The target was a bacterial Pleckstrin homology domain-containing protein.

Target sequence: MALAETTPAALVIRLEGLRRTFGRRRPLTIPWANVQQVYADERVARAYPGARWGVATHFPGVITLGSFRRAGRRTFWDVRDPARAIVVELSGEKYDRLVLEVADPARTLAAIEGARR

Starting minibinder sequence: EEELKQAVREFFDLAESAENNLPYIDEVKKEFEALFEKIKELVKDNPQYKENFESVYDFYEAQLKLFEEYKKEYEAANQ

The two are predicted to dock like this:
Amino acid sequence: MALAETTPAALVIRLEGLRRTFGRRRPLTIPWANVQQVYADERVARAYPGARWGVATHFPGVITLGSFRRAGRRTFWDVRDPARAIVVELSGEKYDRLVLEVADPARTLAAIEGARR
Amino acid sequence: EEELKQAVREFFDLAESAENNLPYIDEVKKEFEALFEKIKELVKDNPQYKENFESVYDFYEAQLKLFEEYKKEYEAANQ
């Protein structure tokens, strides 16, 4: 599960535990200018993530975790329960999209919308 | 097979718990290895998951390296 935190300058994504196996010990700090859109979409979170890019795991009905590539786009996934997933569309970053499970998607999206202003 | 999916779920749950059980990391590793062997056996009866098992295997190898890092971090902090 990921934590999405906001600062005046950036969206900060924190990953722990399993995420260390995928090289994500440190927070991912994303300038607001590089955040294009954030939304909840369970259908996106259930979709096939593409080809594994490095150490990544996809087991249907269980977990999608790590970096994937599909149609020239690189995405990072941290999802066990697709119903709790948010999607972060990016530009100018290593990833074009993050698909992240959070404790409360609606609350997280509201906090992000408020901070982007 | 639900038994296979549950074993995979437990495998990742155990891996995630490792940071919270550093004093017992050797025991956690032993259980982790046992769960991996259980998954490997169950995949034989569920060959449709063979490719998915390859991704579990890759994670397993990476996680074993991380267990060694956890062990070193714990020992350094308790000098």

All structures described here, and all gains, losses and ties in binding, were computational estimates rather than measurements.

## Mutant 1: p.Glu16Lys

With p.Glu16Lys in the binder, affinity was predicted to stay about level. In the first helix, Glu16 had rested against target Leu18 and formed a salt bridge with target Arg80. Lysine kept the leucine contact and paired with target Asp78 instead, so one ion pair may have offset another. Binder Phe12 also reached target Leu65, and binder Glu19 hydrogen-bonded to the target backbone at Arg19 and Arg20. The starting design remained the incumbent.

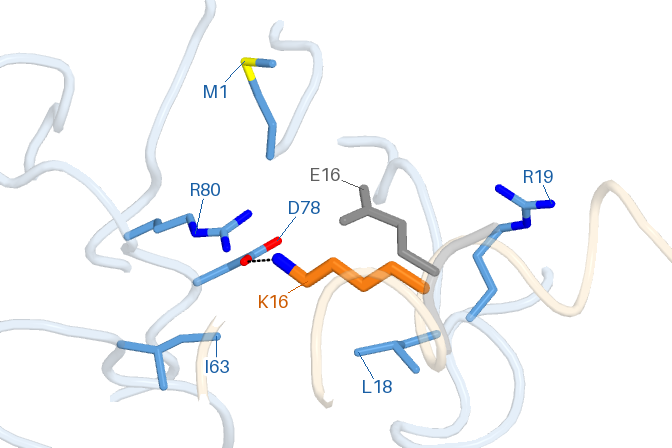
The p.Glu16Lys swap, with the old side chain gray, the new one orange, and target residues including Leu18, Asp78 and Arg80 blue. Only one of the repeated predictions is pictured each time, with dashes for its possible hydrogen bonds; the text goes by what most predictions agree on, which may be fewer bonds.

## Mutant 2: p.Glu19Gln and p.Phe59Tyr

Bearing p.Glu19Gln and p.Phe59Tyr, the binder had essentially unchanged predicted affinity, and the incumbent stood. In the third helix, binder Phe59 had nestled against target Leu18, Thr21 and Phe22, whereas the more polar tyrosine only grazed target Leu18 and Val55. New hydrogen bonds may have compensated: binder residue 19, previously peripheral, engaged the backbone of target Gly17, and binder Ser55 engaged target Thr57 and the His58 backbone.

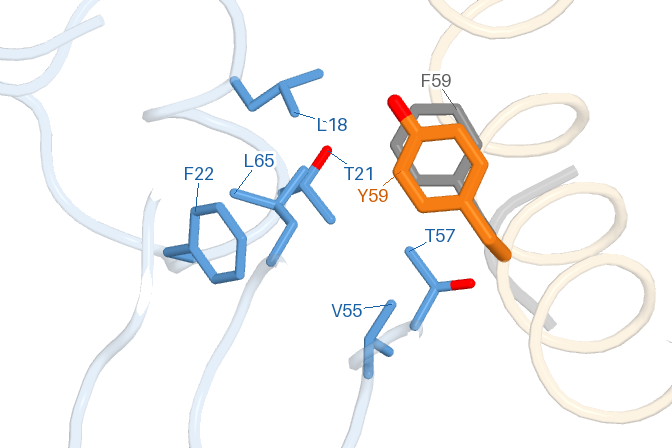
The p.Phe59Tyr swap beside target Leu18, Thr21, Phe22 and Val55.

## Mutant 3: p.Asn21Gln

The computed consequence of p.Asn21Gln was preserved binding. Neither amide made lasting contact with the target from this first-helix position, and the incumbent was kept.

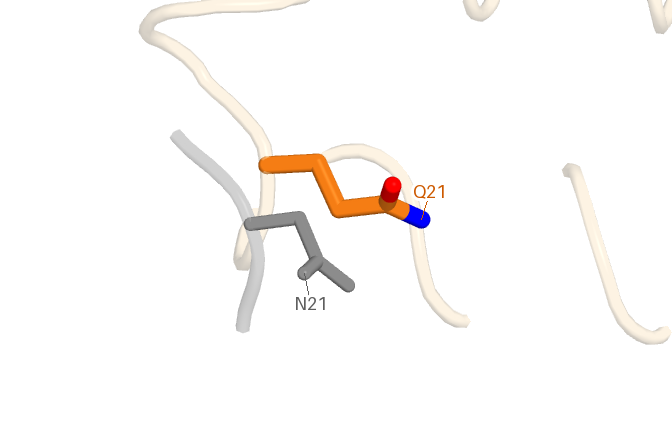
The p.Asn21Gln swap, with no target residue near enough to draw.

## Mutant 4: p.Leu66Met

The p.Leu66Met mutant was expected to bind about as tightly as the incumbent. Leu66, in the binder's third helix, had leaned on target Arg20, and the longer, flexible methionine reached target Thr21 as well. Binder Ser55 gained a hydrogen bond to the target His58 backbone. These additions brought no evident advantage, and the swap was dropped.

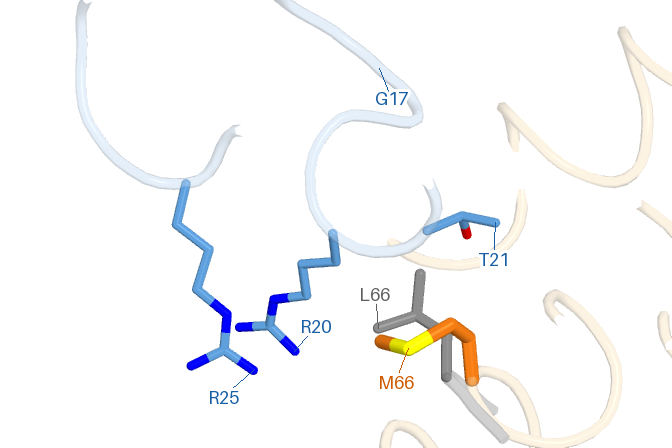
The p.Leu66Met swap beside target Arg20 and Thr21.

## Mutant 5: p.Phe12Tyr and p.Tyr49Arg

For p.Phe12Tyr with p.Tyr49Arg, the prediction came down to much the same binding, and neither was retained. Binder Phe12 had lain against target Thr57 and Ile63. Tyrosine preserved that packing and hydrogen-bonded to Thr57, although the residue's backbone bond to target Arg80 disappeared. Binder Arg49, like the loop tyrosine it replaced, contacted target Phe59. The bond to the target His58 backbone passed from binder Asn52 to Ser55, which also bonded to target Thr57. Conserved packing plausibly accounted for the tie.

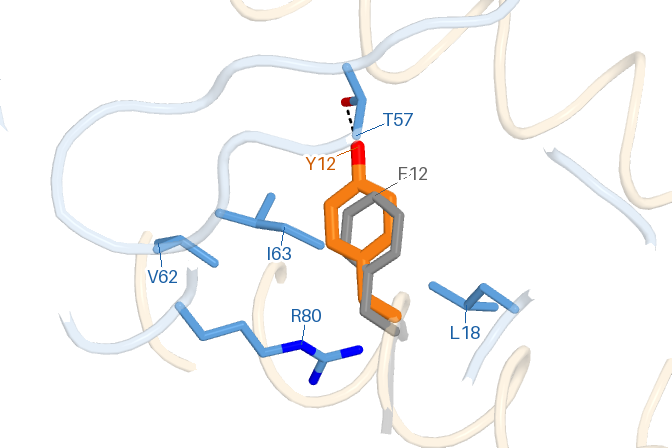
The p.Phe12Tyr swap beside target Thr57, Ile63 and Arg80.

## Mutant 6: p.Lys50Ala and p.Gln63Met

Given p.Lys50Ala and p.Gln63Met, modelled affinity stayed roughly put, as did the incumbent. Binder position 50 had no stable target partner before or after. Binder Gln63 had hydrogen-bonded to target Thr21, whereas the nonpolar methionine merely brushed target Leu18 and Thr21, suggesting that the bond was dispensable.

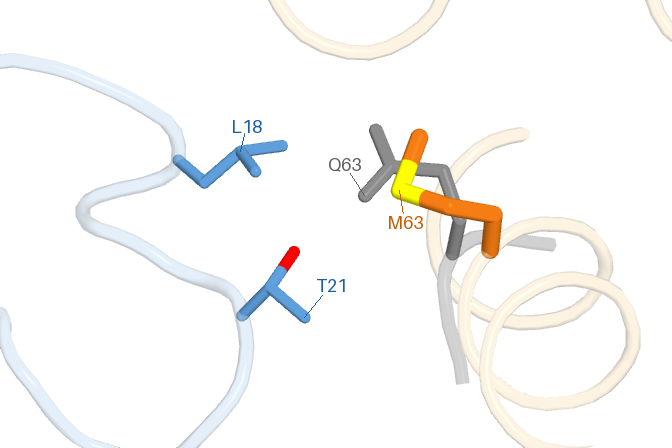
The p.Gln63Met swap beside target Leu18 and Thr21.

## Mutant 7: p.Leu66Glu and p.Glu73Ala

Carrying p.Leu66Glu and p.Glu73Ala, the binder was predicted to hold the target with similar strength. Glu66 lay against target Arg20 as leucine had, while Ala73 gave up a salt bridge to that arginine. Ion pairs exposed to water often contribute little, which may have applied here. Both swaps were set aside.

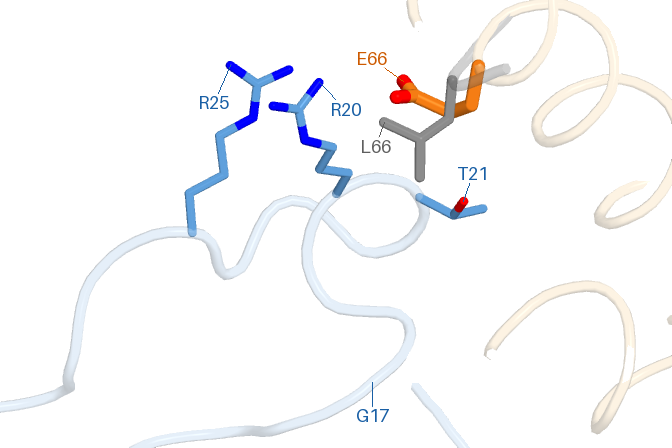
The p.Leu66Glu swap beside target Arg20, Thr21 and Arg25.

## Mutant 8: p.Asp13Gln and p.Glu16Asp

The modelled result of p.Asp13Gln with p.Glu16Asp was little change in binding, leaving the incumbent in place. Both original binder acids had formed salt bridges with target Arg80. Gln13 only skimmed it, and the shorter Asp16 instead hydrogen-bonded to the backbone of target Leu18 while staying packed against that residue. The Arg80 ion pairs thus appeared replaceable.

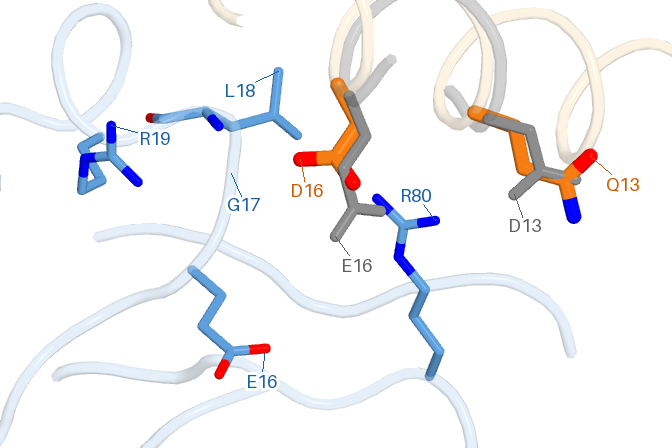
The p.Asp13Gln and p.Glu16Asp swaps beside target Leu18 and Arg80.

## Mutant 9: p.Asp13Val, p.Glu19Asp and p.Phe53Tyr

One would have expected the mutant combining p.Asp13Val, p.Glu19Asp and p.Phe53Tyr to bind about as well as the incumbent. Valine forfeited the salt bridge to target Arg80, while binder residues 19 and 53 remained in glancing contact. Fresh packing may have made up the difference: binder Phe12, Phe59 and Leu66 met target Leu65, Val55 and Thr21, respectively. None of the swaps was kept.

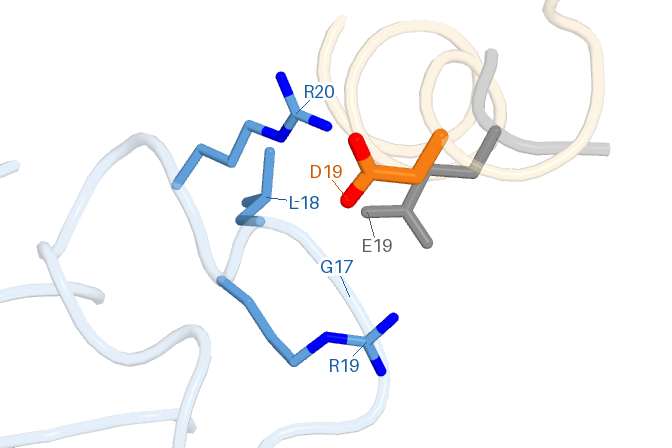
The p.Glu19Asp swap beside target Gly17, Arg19 and Arg20.

## Mutant 10: p.Ala18Val and p.Leu35Lys

For p.Ala18Val with p.Leu35Lys, the upshot was better predicted binding, and this mutant became the incumbent. Neither position, in the first and second helices respectively, had steady target contact before or after. Elsewhere, binder Ser55 gained a hydrogen bond to the target His58 backbone, and binder Leu66 reached target Thr21. The helices may have settled differently, but similar contacts had accompanied a tie in mutant 4, so they did not fully explain the gain. Neither swap could be credited alone.

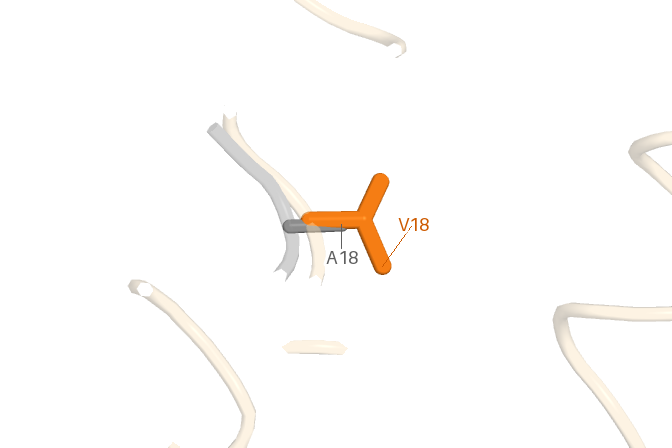
The p.Ala18Val swap, with no target residue near enough to draw.

## Mutant 11: p.Asn21Gln

With p.Asn21Gln introduced into the new incumbent, affinity was forecast to hold steady. Binder residue 21 again lacked a lasting target partner in either form, and asparagine was retained.

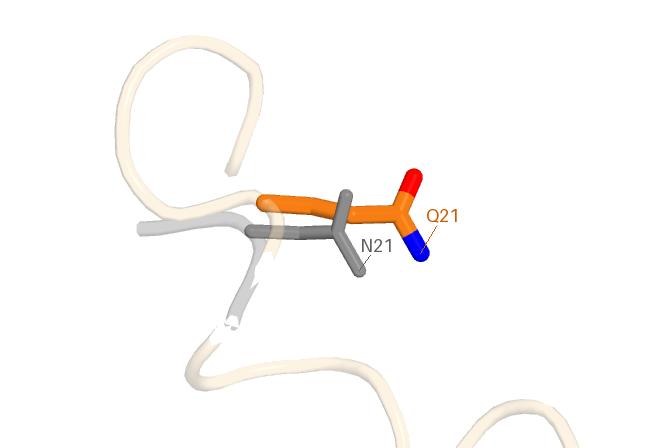
The p.Asn21Gln swap, with no target residue within drawing range.

## Mutant 12: p.Glu1Asp

Bearing p.Glu1Asp, the binder was computed to bind more strongly, and the swap was carried forward. It shortened the amino-terminal side chain while conserving its charge. Neither acid engaged the target consistently, so the contacts left the improvement unexplained.

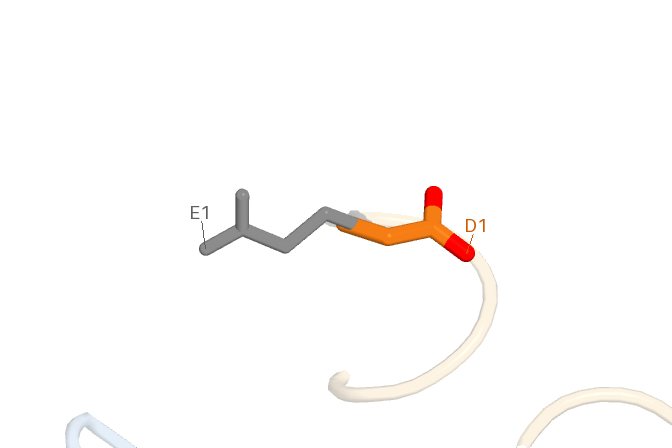
The p.Glu1Asp swap, with no target residue near enough to draw.

## Mutant 13: p.Phe12Leu and p.Glu16Lys

The predicted consequence of p.Phe12Leu with p.Glu16Lys was greatly weakened binding, and the incumbent stood. Binder Leu12 retained contact with target Ile63 but no longer spanned to Thr57. Binder Lys16 lay against target Gly17 and Leu18, having lost the salt bridge to target Arg80. Since p.Glu16Lys alone had been tolerated, suspicion fell on the missing aromatic ring. That earlier lysine, however, had paired with target Asp78 in a different background, so both swaps could have contributed here.

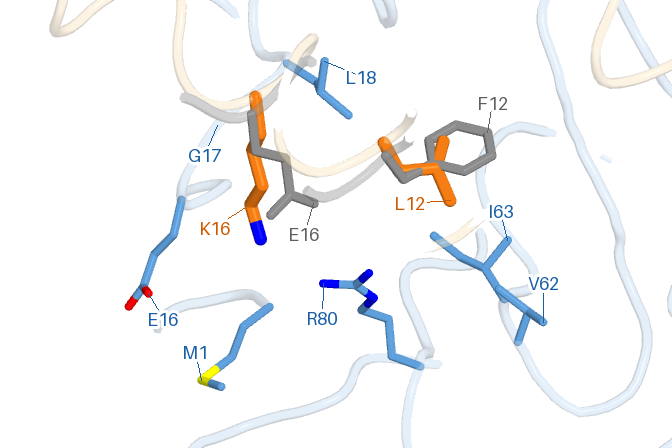
The p.Phe12Leu and p.Glu16Lys swaps beside target Gly17, Leu18, Ile63 and Arg80.

## Mutant 14: p.Asn52Asp and p.Leu66Glu

The mutant with p.Asn52Asp and p.Leu66Glu was expected to bind about as tightly as the incumbent, and was not adopted. Binder Asp52 still rested on target Phe59 and Pro60 but, lacking an amide donor, lost the bond to the target His58 backbone. Binder Glu66 kept leucine's contacts and added a salt bridge to target Arg25. Meanwhile, binder Val56 met target Phe59, and binder Glu69 lost an ion pair with target Arg20. Gains and losses may have cancelled.

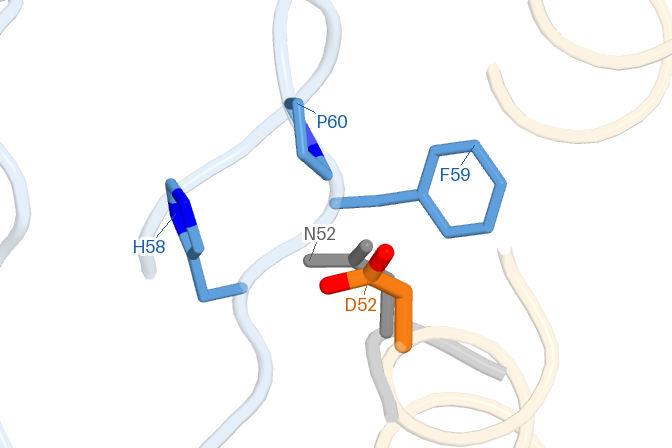
The p.Asn52Asp swap beside target His58, Phe59 and Pro60.

## Mutant 15: p.Ser55Trp

For p.Ser55Trp, the verdict was worse predicted binding, and serine stayed. From the third helix, binder Ser55 had fitted against target Arg52 and Thr57 while hydrogen-bonding to Thr57 and the His58 backbone. Tryptophan extended the packing to target His58 and Phe68 but sacrificed those bonds. Binder Val56 gained contact with target Phe59, and binder Ala62 parted from target Val55. The bulky ring seemed a poor exchange for a compact hydroxyl group close to the target strand.

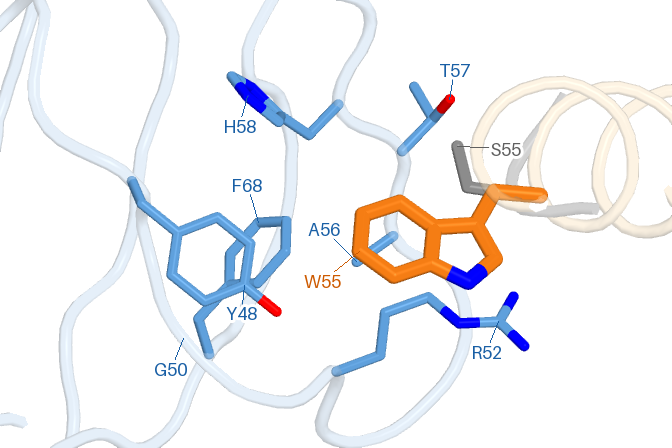
The p.Ser55Trp swap beside target Arg52, Thr57, His58 and Phe68.

## Mutant 16: p.Asn46Tyr, p.Lys50Ala and p.Gln63Met

With p.Asn46Tyr, p.Lys50Ala and p.Gln63Met together, affinity was predicted to increase, and all three entered the incumbent. Binder positions 46, in a loop, and 50 had no persistent target contact in either form. Met63 exchanged glutamine's hydrogen bond with target Thr21 for a faint touch, while binder Phe59 gained packing against target Thr57. The latter two swaps had been neutral in mutant 6, hinting at a role for Tyr46, but the changed background prevented a firm attribution.

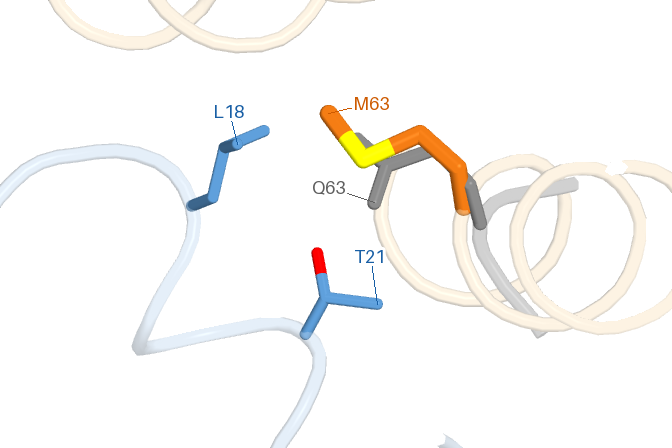
The p.Gln63Met swap beside target Leu18 and Thr21.

## Mutant 17: p.Glu19Pro and p.Asn21Gln

Carrying p.Glu19Pro and p.Asn21Gln, the binder had about the same modelled affinity. Binder Glu19 had only grazed target Gly17 and Arg20, so little was lost when proline made no stable contact, and binder residue 21 remained unengaged. Proline often disrupts helices but appeared tolerable here. The incumbent was unchanged.

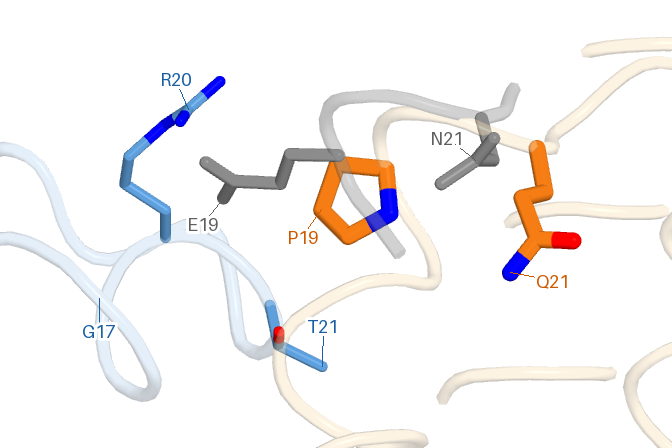
The p.Glu19Pro and p.Asn21Gln swaps with target Gly17, Arg20 and Thr21.

## Mutant 18: p.Phe12Glu, p.Asn52Phe and p.Ser55Asn

The computed effect of p.Phe12Glu, p.Asn52Phe and p.Ser55Asn was far weaker binding, and all were discarded. Binder Glu12 kept target Ile63 and paired with Arg80 but lost Thr57. Binder Phe52 retained only target Phe59, and binder Asn55 only target Arg52, so their hydrogen bonds to the target strand vanished. Binder Leu4, Lys5 and Arg9 also lost their respective contacts with target Phe59, Val62 and Arg80. This suggested a broad loosening that could not be assigned to any single swap.

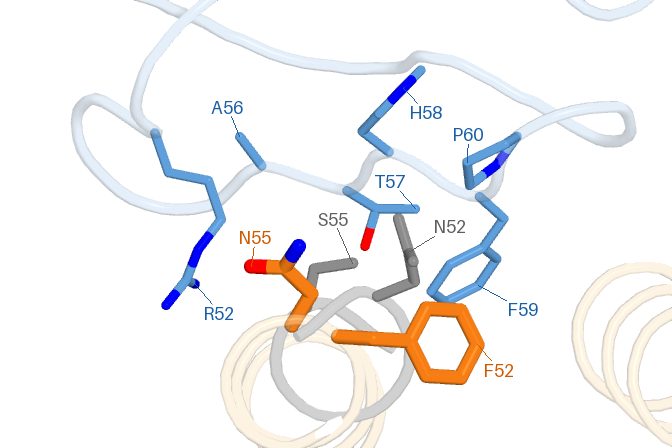
The p.Asn52Phe and p.Ser55Asn swaps beside target Arg52, Thr57, His58, Phe59 and Pro60.

## The final design

Mutant 16 was the best overall and was predicted to bind far better than the starting design. It carried p.Glu1Asp, p.Ala18Val, p.Leu35Lys, p.Asn46Tyr, p.Lys50Ala and p.Gln63Met.

Final sequence: DEELKQAVREFFDLAESVENNLPYIDEVKKEFEAKFEKIKELVKDYPQYAENFESVYDFYEAMLKLFEEYKKEYEAANQ

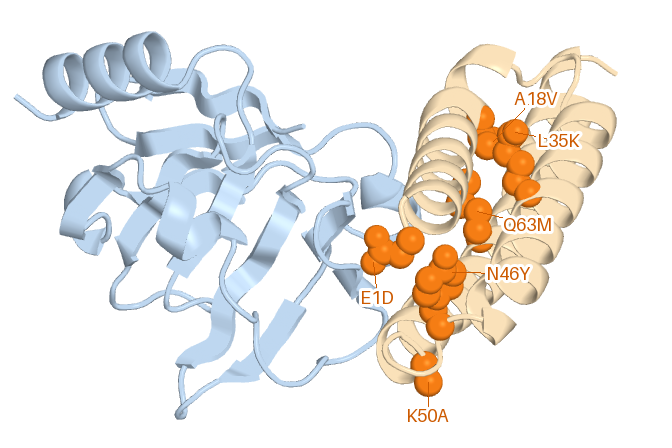
The whole final complex, with the target pale blue, the binder pale orange, and side chains differing from the start as orange spheres.

## What the predictions favored

The predictions favored an aromatic ring, phenylalanine or tyrosine, at binder position 12 across target Thr57 and Ile63, and a small hydrogen-bonding serine at position 55 beside target Thr57 and His58. Binder Phe59 covered target Leu18, Thr21, Phe22 and Thr57, although tyrosine was tolerated in one combination. Binder Leu4, Lys5, Val8, Arg9, Tyr49 and Asn52 enclosed the nonpolar patch formed by target Phe59, Pro60 and Val62. Positions 49 and 52 accepted arginine and aspartate, respectively, while the other four went untested.

Around this core, binder acids at 13, 16, 58, 69 and 73 paired with target arginines, though the pairs at 13, 16 and 73 appeared replaceable. Binder position 66 accepted leucine, methionine or glutamate against target Arg20.

The predictions disfavored tryptophan at binder position 55, as well as combinations that removed the ring at 12, with or without loss of the strand hydrogen bonds. Every predicted gain came from swaps whose new side chains had little or no target contact, so the favored course was to preserve the aromatic and hydrogen-bonded core while varying positions outside it.